# Mutating a helical minibinder against RuvA

The target was bacterial RuvA, a subunit of the Holliday junction branch migration complex.

Target sequence: MISRLRGTLVQVTDQYALVENNGLSYEVMIPSGLAMKLKESGHLNAEIVFETIYYIEAGDKKSNEFPRLVGFLDPIDREFFSLWTQVPGLGMKKALKSLVLPIKDIATAIETKDAATLGRLPGVGGRLSEKIIAELHGKTAKFALSKAEEALAVKPRHEVPFADEAMEVLAQLQYTRNEAQRMIQAALKANPKVDRVEDLIALIFKLEHDSGVRVS

Starting binder, 90 residues: QSERLYRLMLRIAAALFGEYGSEELSEAIQRALRNPSPGNIERFERAAEEVLRDAEMDPEDRELFEVGTRFMVRFLRIQARRLRRRRRRR

Here is the predicted structure of the unmutated complex.
């Protein structure tokens, strides 16, 4: 299974990206919306990392199987695409072509049963839009929420889990364990009602800035 | 960058910038988190500076926004150093 491809972005078309790795160029099929963004970025000849799905497409007859590599820059988009392609009548080409809106907006249309918005997607008509809602309604809420609001919709009740996430972020900033523990404790002392990692991090760095407290 | 760390950093960015996020700032943050090149980090800094210049913010919100910008730049610079080390060792 090929799940990630790193290489040099050599070419972007409306339908795929070419990624060169070790003298080979891989054709990575991408959503139409992503293709538009990559053309705007102007990062040709720069390193790119795709999160991929390796897919074998059968022909109309008992003909040869055709390997396909489908790519995304964001793992959450790969996860959504896996659900998207489960809809009967929404094959790989149609699924990629139809993704011209942000995934958040498409998922919102699914969860609000907005068949009109879905029916305006390329390759998706009224009948297919109703199939999409029937198959996916109730399964795409995590994608419909903004990344911040999705995080808020499912909160761990256990105090240790969000403190562990804060420790992870502080470790990425190269604080020692002891430094990070002191920073977390100071923030929790200042506001014991903090119950989300993002608010804890914001408070930590606000306190560092306001007080001029130095972390040794 | 792992999927978990990327999602976590987006949640944090939304908390730090959310009410004052522009489309340009949101795109700059996402691009920099995926590929923390010097150019992408500079685009994020410029987008953040434009918001600070153009938006009407209460002093408390402005302070949080500025702190959030420093935090994000520091994170991104560390990630950029890690990527350069990997490329050099090839």
């Amino acid at each position: 299974m090929i799940s990630r491809l790193r290489g040099t972005l050599v070419q972007v078309t409306d339908q795929y990206a070419l990624v060169e790795n070790n003298g080979l160029s891989y054709e990575v099929m991408i959503p139409s919306g992503l293709a538009m963004k990559l053309k705007e970025s102007g990062h040709l000849n720069a390193e790119i990392v795709f999160e991929t799905i390796y897919y074998i497409e059968a022909g109309d007859k008992k003909s040869n199987e055709f390997p396909r590599l489908v790519g995304f820059l964001d793992p959450i988009d790969r996860e959504f695409f896996s659900l998207w392609t489960q809809v009967p009548g929404l094959g790989m080409k149609k699924a990629l072509k139809s993704l011209v809106l942000p995934i958040k907006d498409i998922a919102t249309a699914i969860e609000t049963k907005d068949a009109a918005t879905l029916g305006r997607l390329p390759g998706v008509g009224g009948r297919l839009s109703e199939k999409i809602i029937a198959e996916l309604h109730g399964k795409t809420a995590k994608f419909a929420l903004s990344k911040a609001e999705e995080a808020l919709a499912v909160k761990p009740r256990h105090e240790v889990p969000f403190a562990d996430e804060a420790m992870e972020v502080l470790a990425q900033l190269q604080y020692t364990r002891n430094e990070a523990q002191r920073m977390i404790q100071a923030a929790l002392k200042a506001n014991p009602k903090v119950d989300r990692v993002e608010d804890l991090i914001a408070l930590i760095f606000k306190l560092e800035h306001d007080s001029g407290v130095r972390v040794s | 960058q792992s999927e978990r760390l990327y999602r976590l950093m987006l949640r944090i960015a939304a908390a730090l910038f959310g009410e004052y996020g522009s489309e340009e700032l949101s795109e700059a943050i996402q691009r920099a988190l995926r590929n923390p090149s010097p150019g992408n980090i500079e685009r994020f800094e410029r987008a953040a500076e434009e918001v600070l210049r153009d938006a009407e913010m209460d002093p408390e919100d402005r302070e949080l926004f500025e702190v959030g910008t420093r935090f994000m730049v520091r994170f991104l610079r560390i990630q950029a150093r890690r990527l350069r080390r990997r490329r050099r060792r090839r």

The target site was largely helical, with hydrophobic Val169, Leu173, Val197, Ile201, Ala202 and Phe205 among polar residues such as Gln172, Glu198, Lys206 and His209. The binder met it with helices 1 and 4. All structures and binding outcomes here were computed, and none was measured experimentally.

Each candidate was compared with the parent sequence, the best design up to that point. Mutations always refer to the binder.

## N35G

Asn35, in a binder loop, had no steady target contact. Glycine left the predicted interaction about the same and was not kept. The pose shifted, but Gly35 also made no lasting contact.

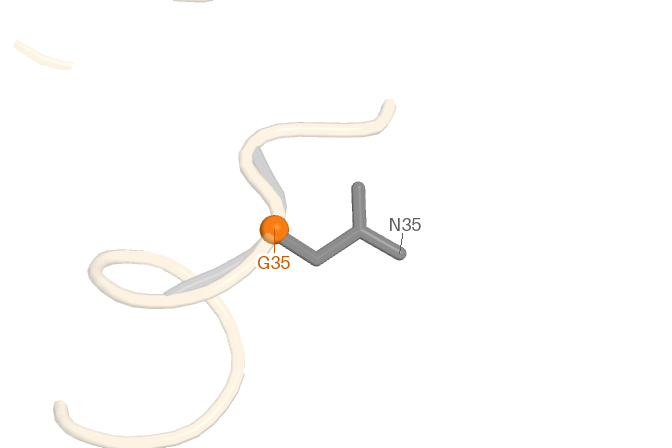
N35G, with no target residue near enough to draw; close-ups show old side chains in gray, new ones in orange and target residues in blue. In every panel, a dashed line is a polar contact in that particular model; some don't hold up in repeat predictions, and the text doesn't count them.

## E3F/I12H

In helix 1, Glu3 had no stable contact, while Ile12 lay against the target's Glu198 and Ile201. The predicted effect was strongly negative, and the binder could no longer be placed reliably. A polar imidazole may have suited the surface at Ile201 poorly, though E3F could have contributed.

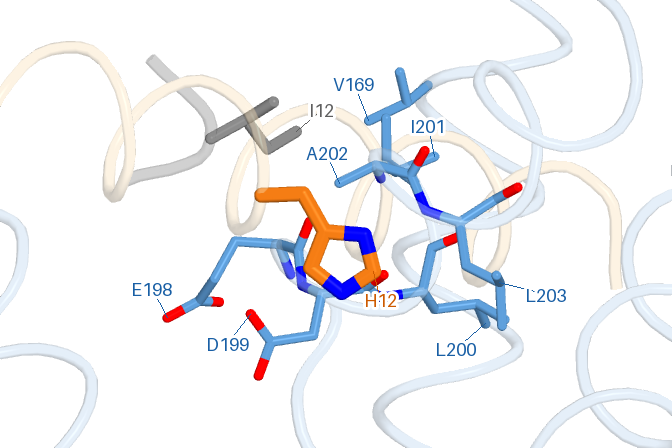
I12H laid onto the parent's pose, near target Val169, Glu198 and Ile201.

## L5M/V67I

Leu5 in helix 1 touched the target's Gln172, and Val67 in helix 4 met its Phe205, Lys206 and His209. This candidate scored above the parent sequence and replaced it. In a shifted pose, Met5 reached Glu168 as well as Gln172, and Ile67 kept valine's partners. Methionine's longer reach or isoleucine's extra carbon may have improved the fit, but neither was tested alone.

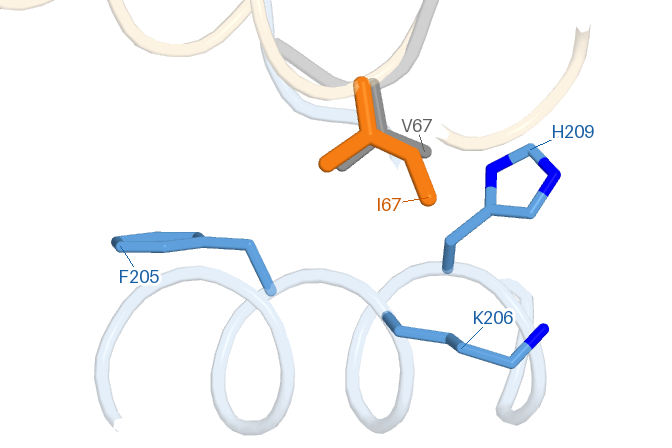
V67I beside target Phe205, Lys206 and His209.

## I12L/E23R/R31M/R82M

Ile12 now touched the target's Val169, Glu198 and Ile201. Arg82 in helix 4 hydrogen-bonded to target Gln172, while Glu23 and Arg31 in helix 2 lacked steady contacts. The modelled interaction got weaker, and the mutations were dropped.

The pose moved, Leu12 exchanged Val169 for Phe205, and Met82 only grazed Gln174. Despite some new contacts elsewhere, the binder's Phe71 lost Val169, Leu173 and Ile201. Disturbed hydrophobic packing and the missing hydrogen bond were both plausible causes.

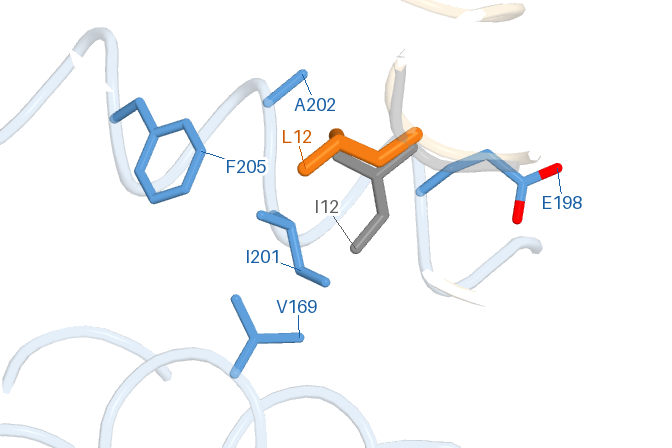
I12L among target Val169, Glu198, Ile201, Ala202 and Phe205.

## M5L/R11M/I12T/A15H

All these mutations fell in helix 1. Met5 had touched the target's Glu168 and Gln172, Arg11 had formed salt bridges with Glu165 and Glu198, Ile12 had met Val169, Glu198 and Ile201, and Ala15 had rested against Glu198. The combination was computed to be unfavorable and was discarded.

Leu5 added target Val169 and His15 hydrogen-bonded to Asp199, but Met11 only brushed Val197 and Glu198. Thr12 lay against Ile201 and Phe205, and the binder's Phe71 lost Val169 and Ile201. The lost charge pairing and poorer packing may have outweighed the gains.

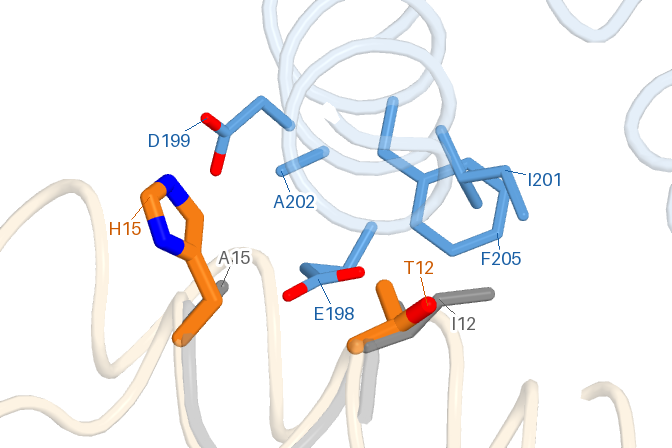
I12T and A15H near target Glu198, Asp199, Ile201 and Phe205.

## R74Y

Arg74 in helix 4 lay along the target's Leu173 and Tyr175 and hydrogen-bonded to the latter. Tyrosine ranked worse and was not adopted. In the altered pose it touched Leu173 and bonded to its backbone, but lost Tyr175. A rigid ring probably could not match arginine's flexible reach.

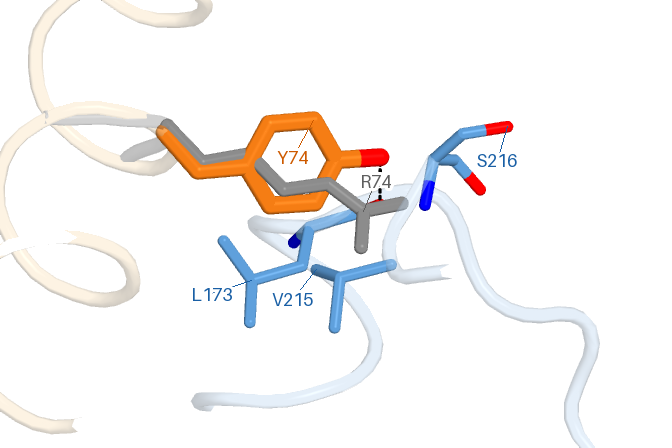
R74Y with target Leu173, Val215 and Ser216.

## D58E/I78F

Asp58, in a loop, had no steady partner, and Ile78 in helix 4 touched the target's Leu173 and Gln174. The pair scored below the parent sequence, which stayed in place. Glu58 remained unengaged and Phe78 kept isoleucine's partners, so the contacts did not explain the decline.

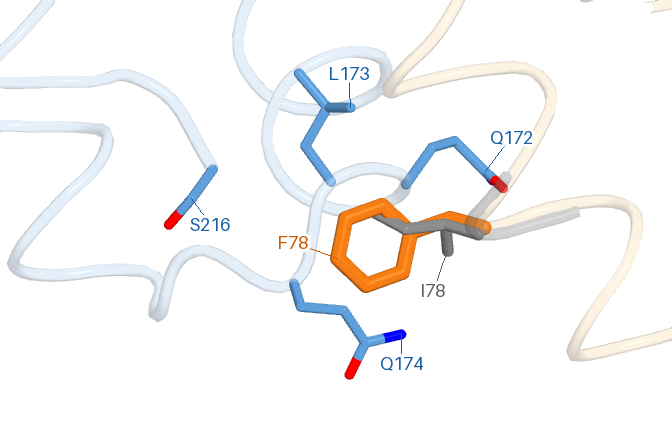
I78F near target Gln172, Leu173, Gln174 and Ser216.

## F75L

Phe75 in helix 4 covered the target's Gln172 and Leu173. The predicted effect of leucine was neutral, and phenylalanine was retained. Leu75 touched only Leu173. Elsewhere on the binder, Phe71 lost Ile201 and Gln79 lost its hydrogen bond to Gln172, but Met9 came against Gln172, perhaps compensating.

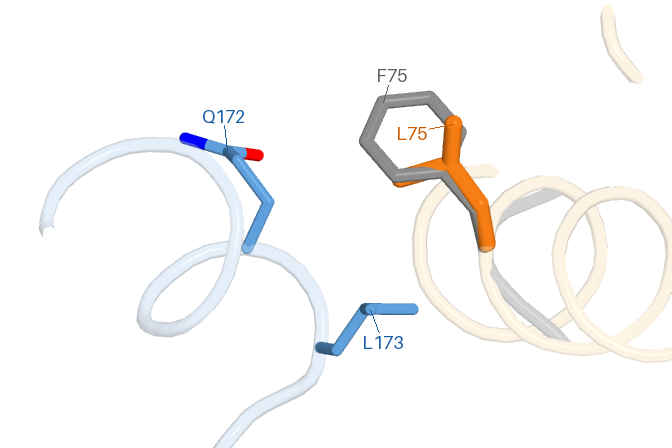
F75L beside target Gln172 and Leu173.

## I12D

This mutation put aspartate in place of the isoleucine touching the target's Val169, Glu198 and Ile201. The candidate ranked far worse, with no dependable binding geometry. Aspartate would bring a carboxylate against hydrophobic side chains and near another negative charge, Glu198, so both desolvation and repulsion were likely costs.

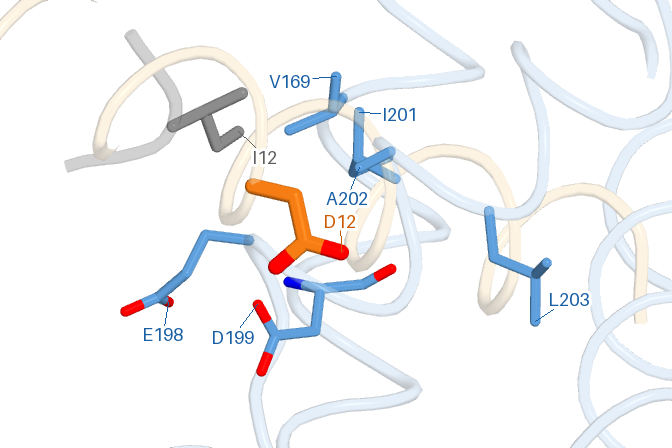
I12D laid onto the parent's pose, near target Val169, Glu198, Asp199 and Ile201.

## R11Y/A15V/E63Q/I78H

In helix 1, Arg11 paired with the target's Glu165 and Glu198, and Ala15 touched Glu198. In helix 4, Glu63 formed a salt bridge with target Lys206 and lay against His209, close to the like-charged Asp210, while Ile78 met Leu173 and Gln174.

The set was computed to be highly unfavorable and was rejected. The prediction gave no trustworthy arrangement. Removing salt bridges from both helices may have been responsible, but no single mutation could be blamed.

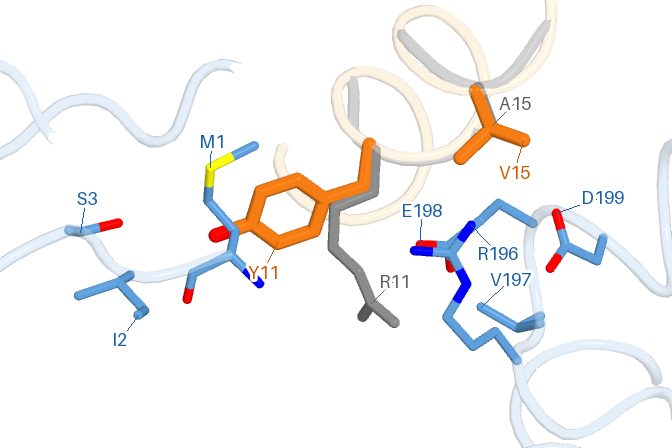
R11Y and A15V laid onto the parent's pose, near target Arg196, Val197, Glu198 and Asp199.

## A15V

Here only Ala15, resting against the target's Glu198, was changed. The modelled interaction got stronger, and this candidate became the parent sequence. Val15 still touched Glu198, perhaps covering more of its aliphatic stem, and the binder's Arg74 gained a hydrogen bond to the Leu173 backbone. A mutation from an unfavorable combination could thus be favorable alone.

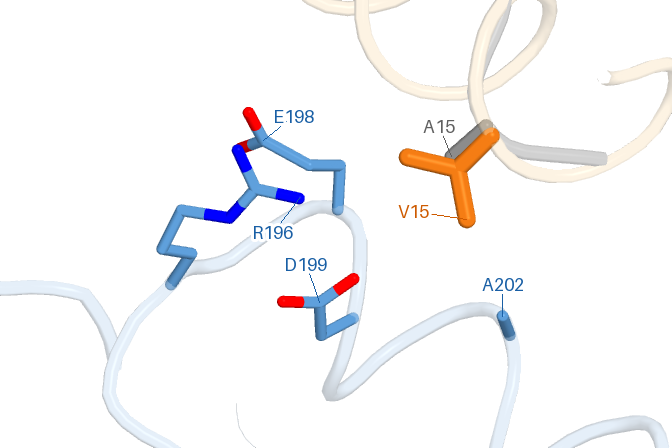
A15V near target Arg196, Glu198, Asp199 and Ala202.

## E50R

Glu50 in helix 3 had no persistent target contact. The charge reversal scored level with the parent sequence and was not carried forward. Arg50 found no partner either, which probably explained the indifference.

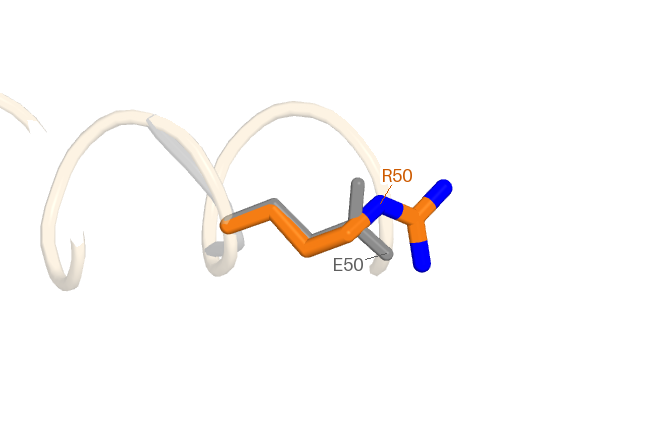
E50R, with no target residue close enough to show.

## L16F/S22T/R70G/R86A

Leu16 in helix 1 touched the target's Ala202, and Arg70 in helix 4 hydrogen-bonded to its His209. Ser22 in a loop and Arg86 in helix 4 had no steady contacts. The predicted effect was positive, and all the mutations entered the parent sequence.

Phe16 stayed against Ala202, while Thr22, Gly70 and Ala86 were unengaged. The ring may have filled the space over the small alanine better, although its contribution was not isolated. The Arg70 hydrogen bond was dispensable in this combination.

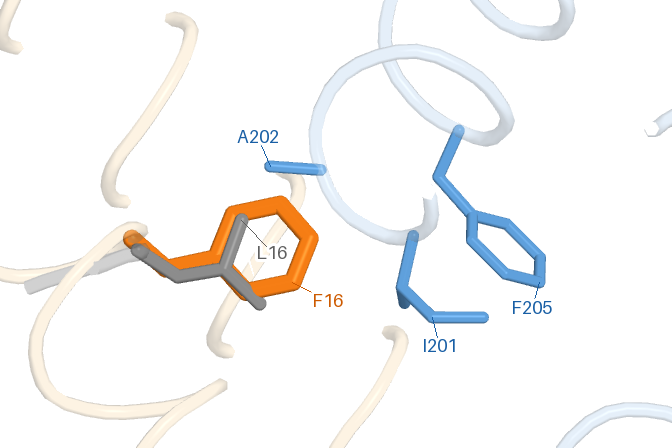
L16F beside target Ile201, Ala202 and Phe205.

## Q1N/F16W

The binder's terminal Gln1 skimmed target Gln172, and Phe16 lay against Ala202. This candidate ranked worse and was set aside. Asn1 had no steady contact, and Trp16 still met Ala202. The binder's Arg11 regained a salt bridge with Glu165 and its Leu64 reached Lys206, so the contacts offered little explanation. The indole may have been too bulky.

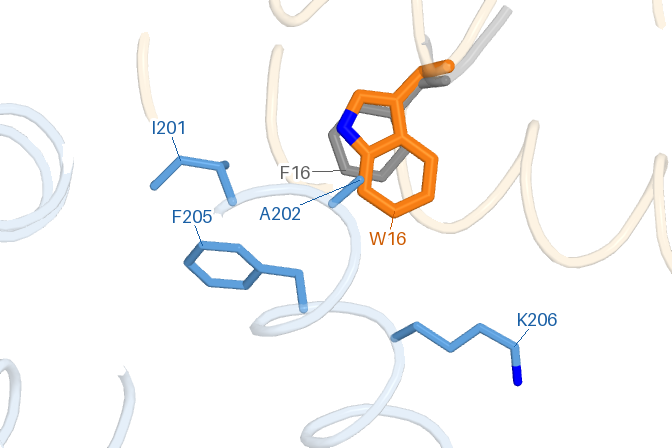
F16W near target Ile201, Ala202, Phe205 and Lys206.

## Q1M

Gln1, with its glancing contact to target Gln172, was replaced alone. The modelled interaction was essentially unchanged, and glutamine stayed. Met1 made no steady contact. That the glancing contact was expendable suggested tryptophan as the likelier problem in Q1N/F16W.

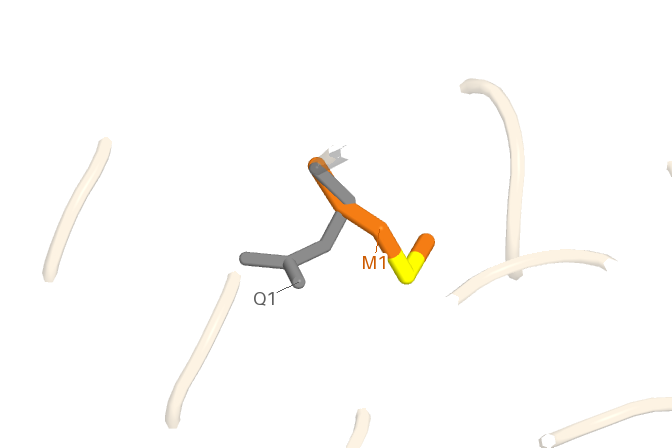
Q1M, with no target residue in drawing range.

## F16A/F75L

Phe16 had covered the target's Ala202, and Phe75 its Gln172 and Leu173. The predicted effect was negative, so both phenylalanines remained.

Ala16 lost steady contact and Leu75 touched only Gln172. The binder's Met9 gained Val169 and Gln172, but Phe71 lost Ile201, and Arg74 and Gln79 lost hydrogen bonds to Leu173 and Gln172, respectively. Because F75L had been neutral in an earlier parent, shrinking residue 16 was the more probable cause.

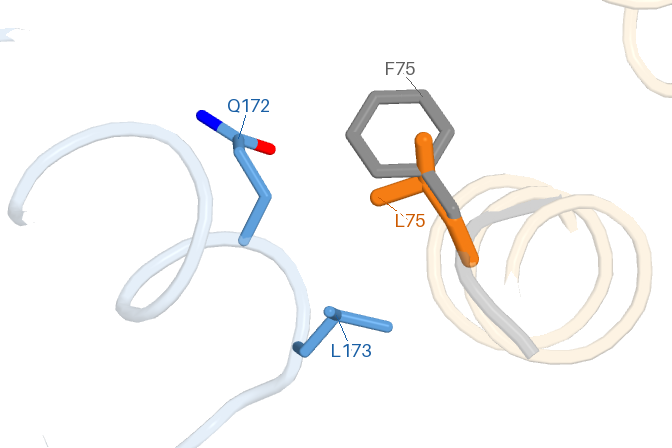
F75L against target Gln172 and Leu173.

## The resulting design

The best design carried L5M/A15V/L16F/S22T/V67I/R70G/R86A. It ranked far better than the start, and its interface was predicted with confidence.

Final sequence: QSERMYRLMLRIAAVFFGEYGTEELSEAIQRALRNPSPGNIERFERAAEEVLRDAEMDPEDRELFEIGTGFMVRFLRIQARRLRRARRRR

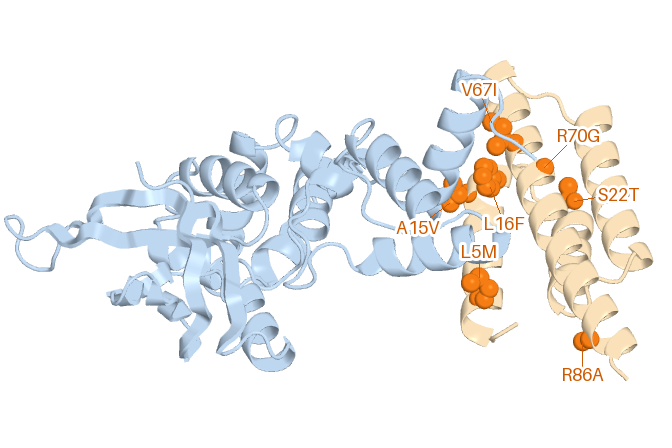
The final complex, with the target in pale blue, the binder in pale orange and side chains that differ from the start as orange spheres.

## What the predictions favored

The predictions favored hydrophobic side chains over the target's Val169, Leu173, Ile201 and Phe205, supplied chiefly by the binder's Ile12 and Phe71, with support from Leu8, Ile67, Phe75 and Ile78. Every candidate that replaced Ile12 ranked worse, although only aspartate was tested alone. Phe71 was never mutated, so its role was inferred from contacts.

Around this core, modest enlargement was favored. Binder Val15 against target Glu198 helped by itself, while Met5, Phe16 and Ile67 arrived in favorable combinations. Position 16 appeared to need a fairly large hydrophobic residue over target Ala202, with alanine probably too small and tryptophan too big.

The favored design also kept polar partners at the rim. Binder Arg11 paired with target Glu198, Glu63 with Lys206, and Gln79 and Arg82 with Gln172. Arg74 hydrogen-bonded to Tyr175 and the backbones of Leu173 and Ser216.

The predictions argued against a negative charge, and probably any polar side chain, at binder position 12, and against tyrosine at 74. Candidates that removed the salt bridges of Arg11 also fared worse, though always with other mutations present. Single changes away from the interface made little predicted difference.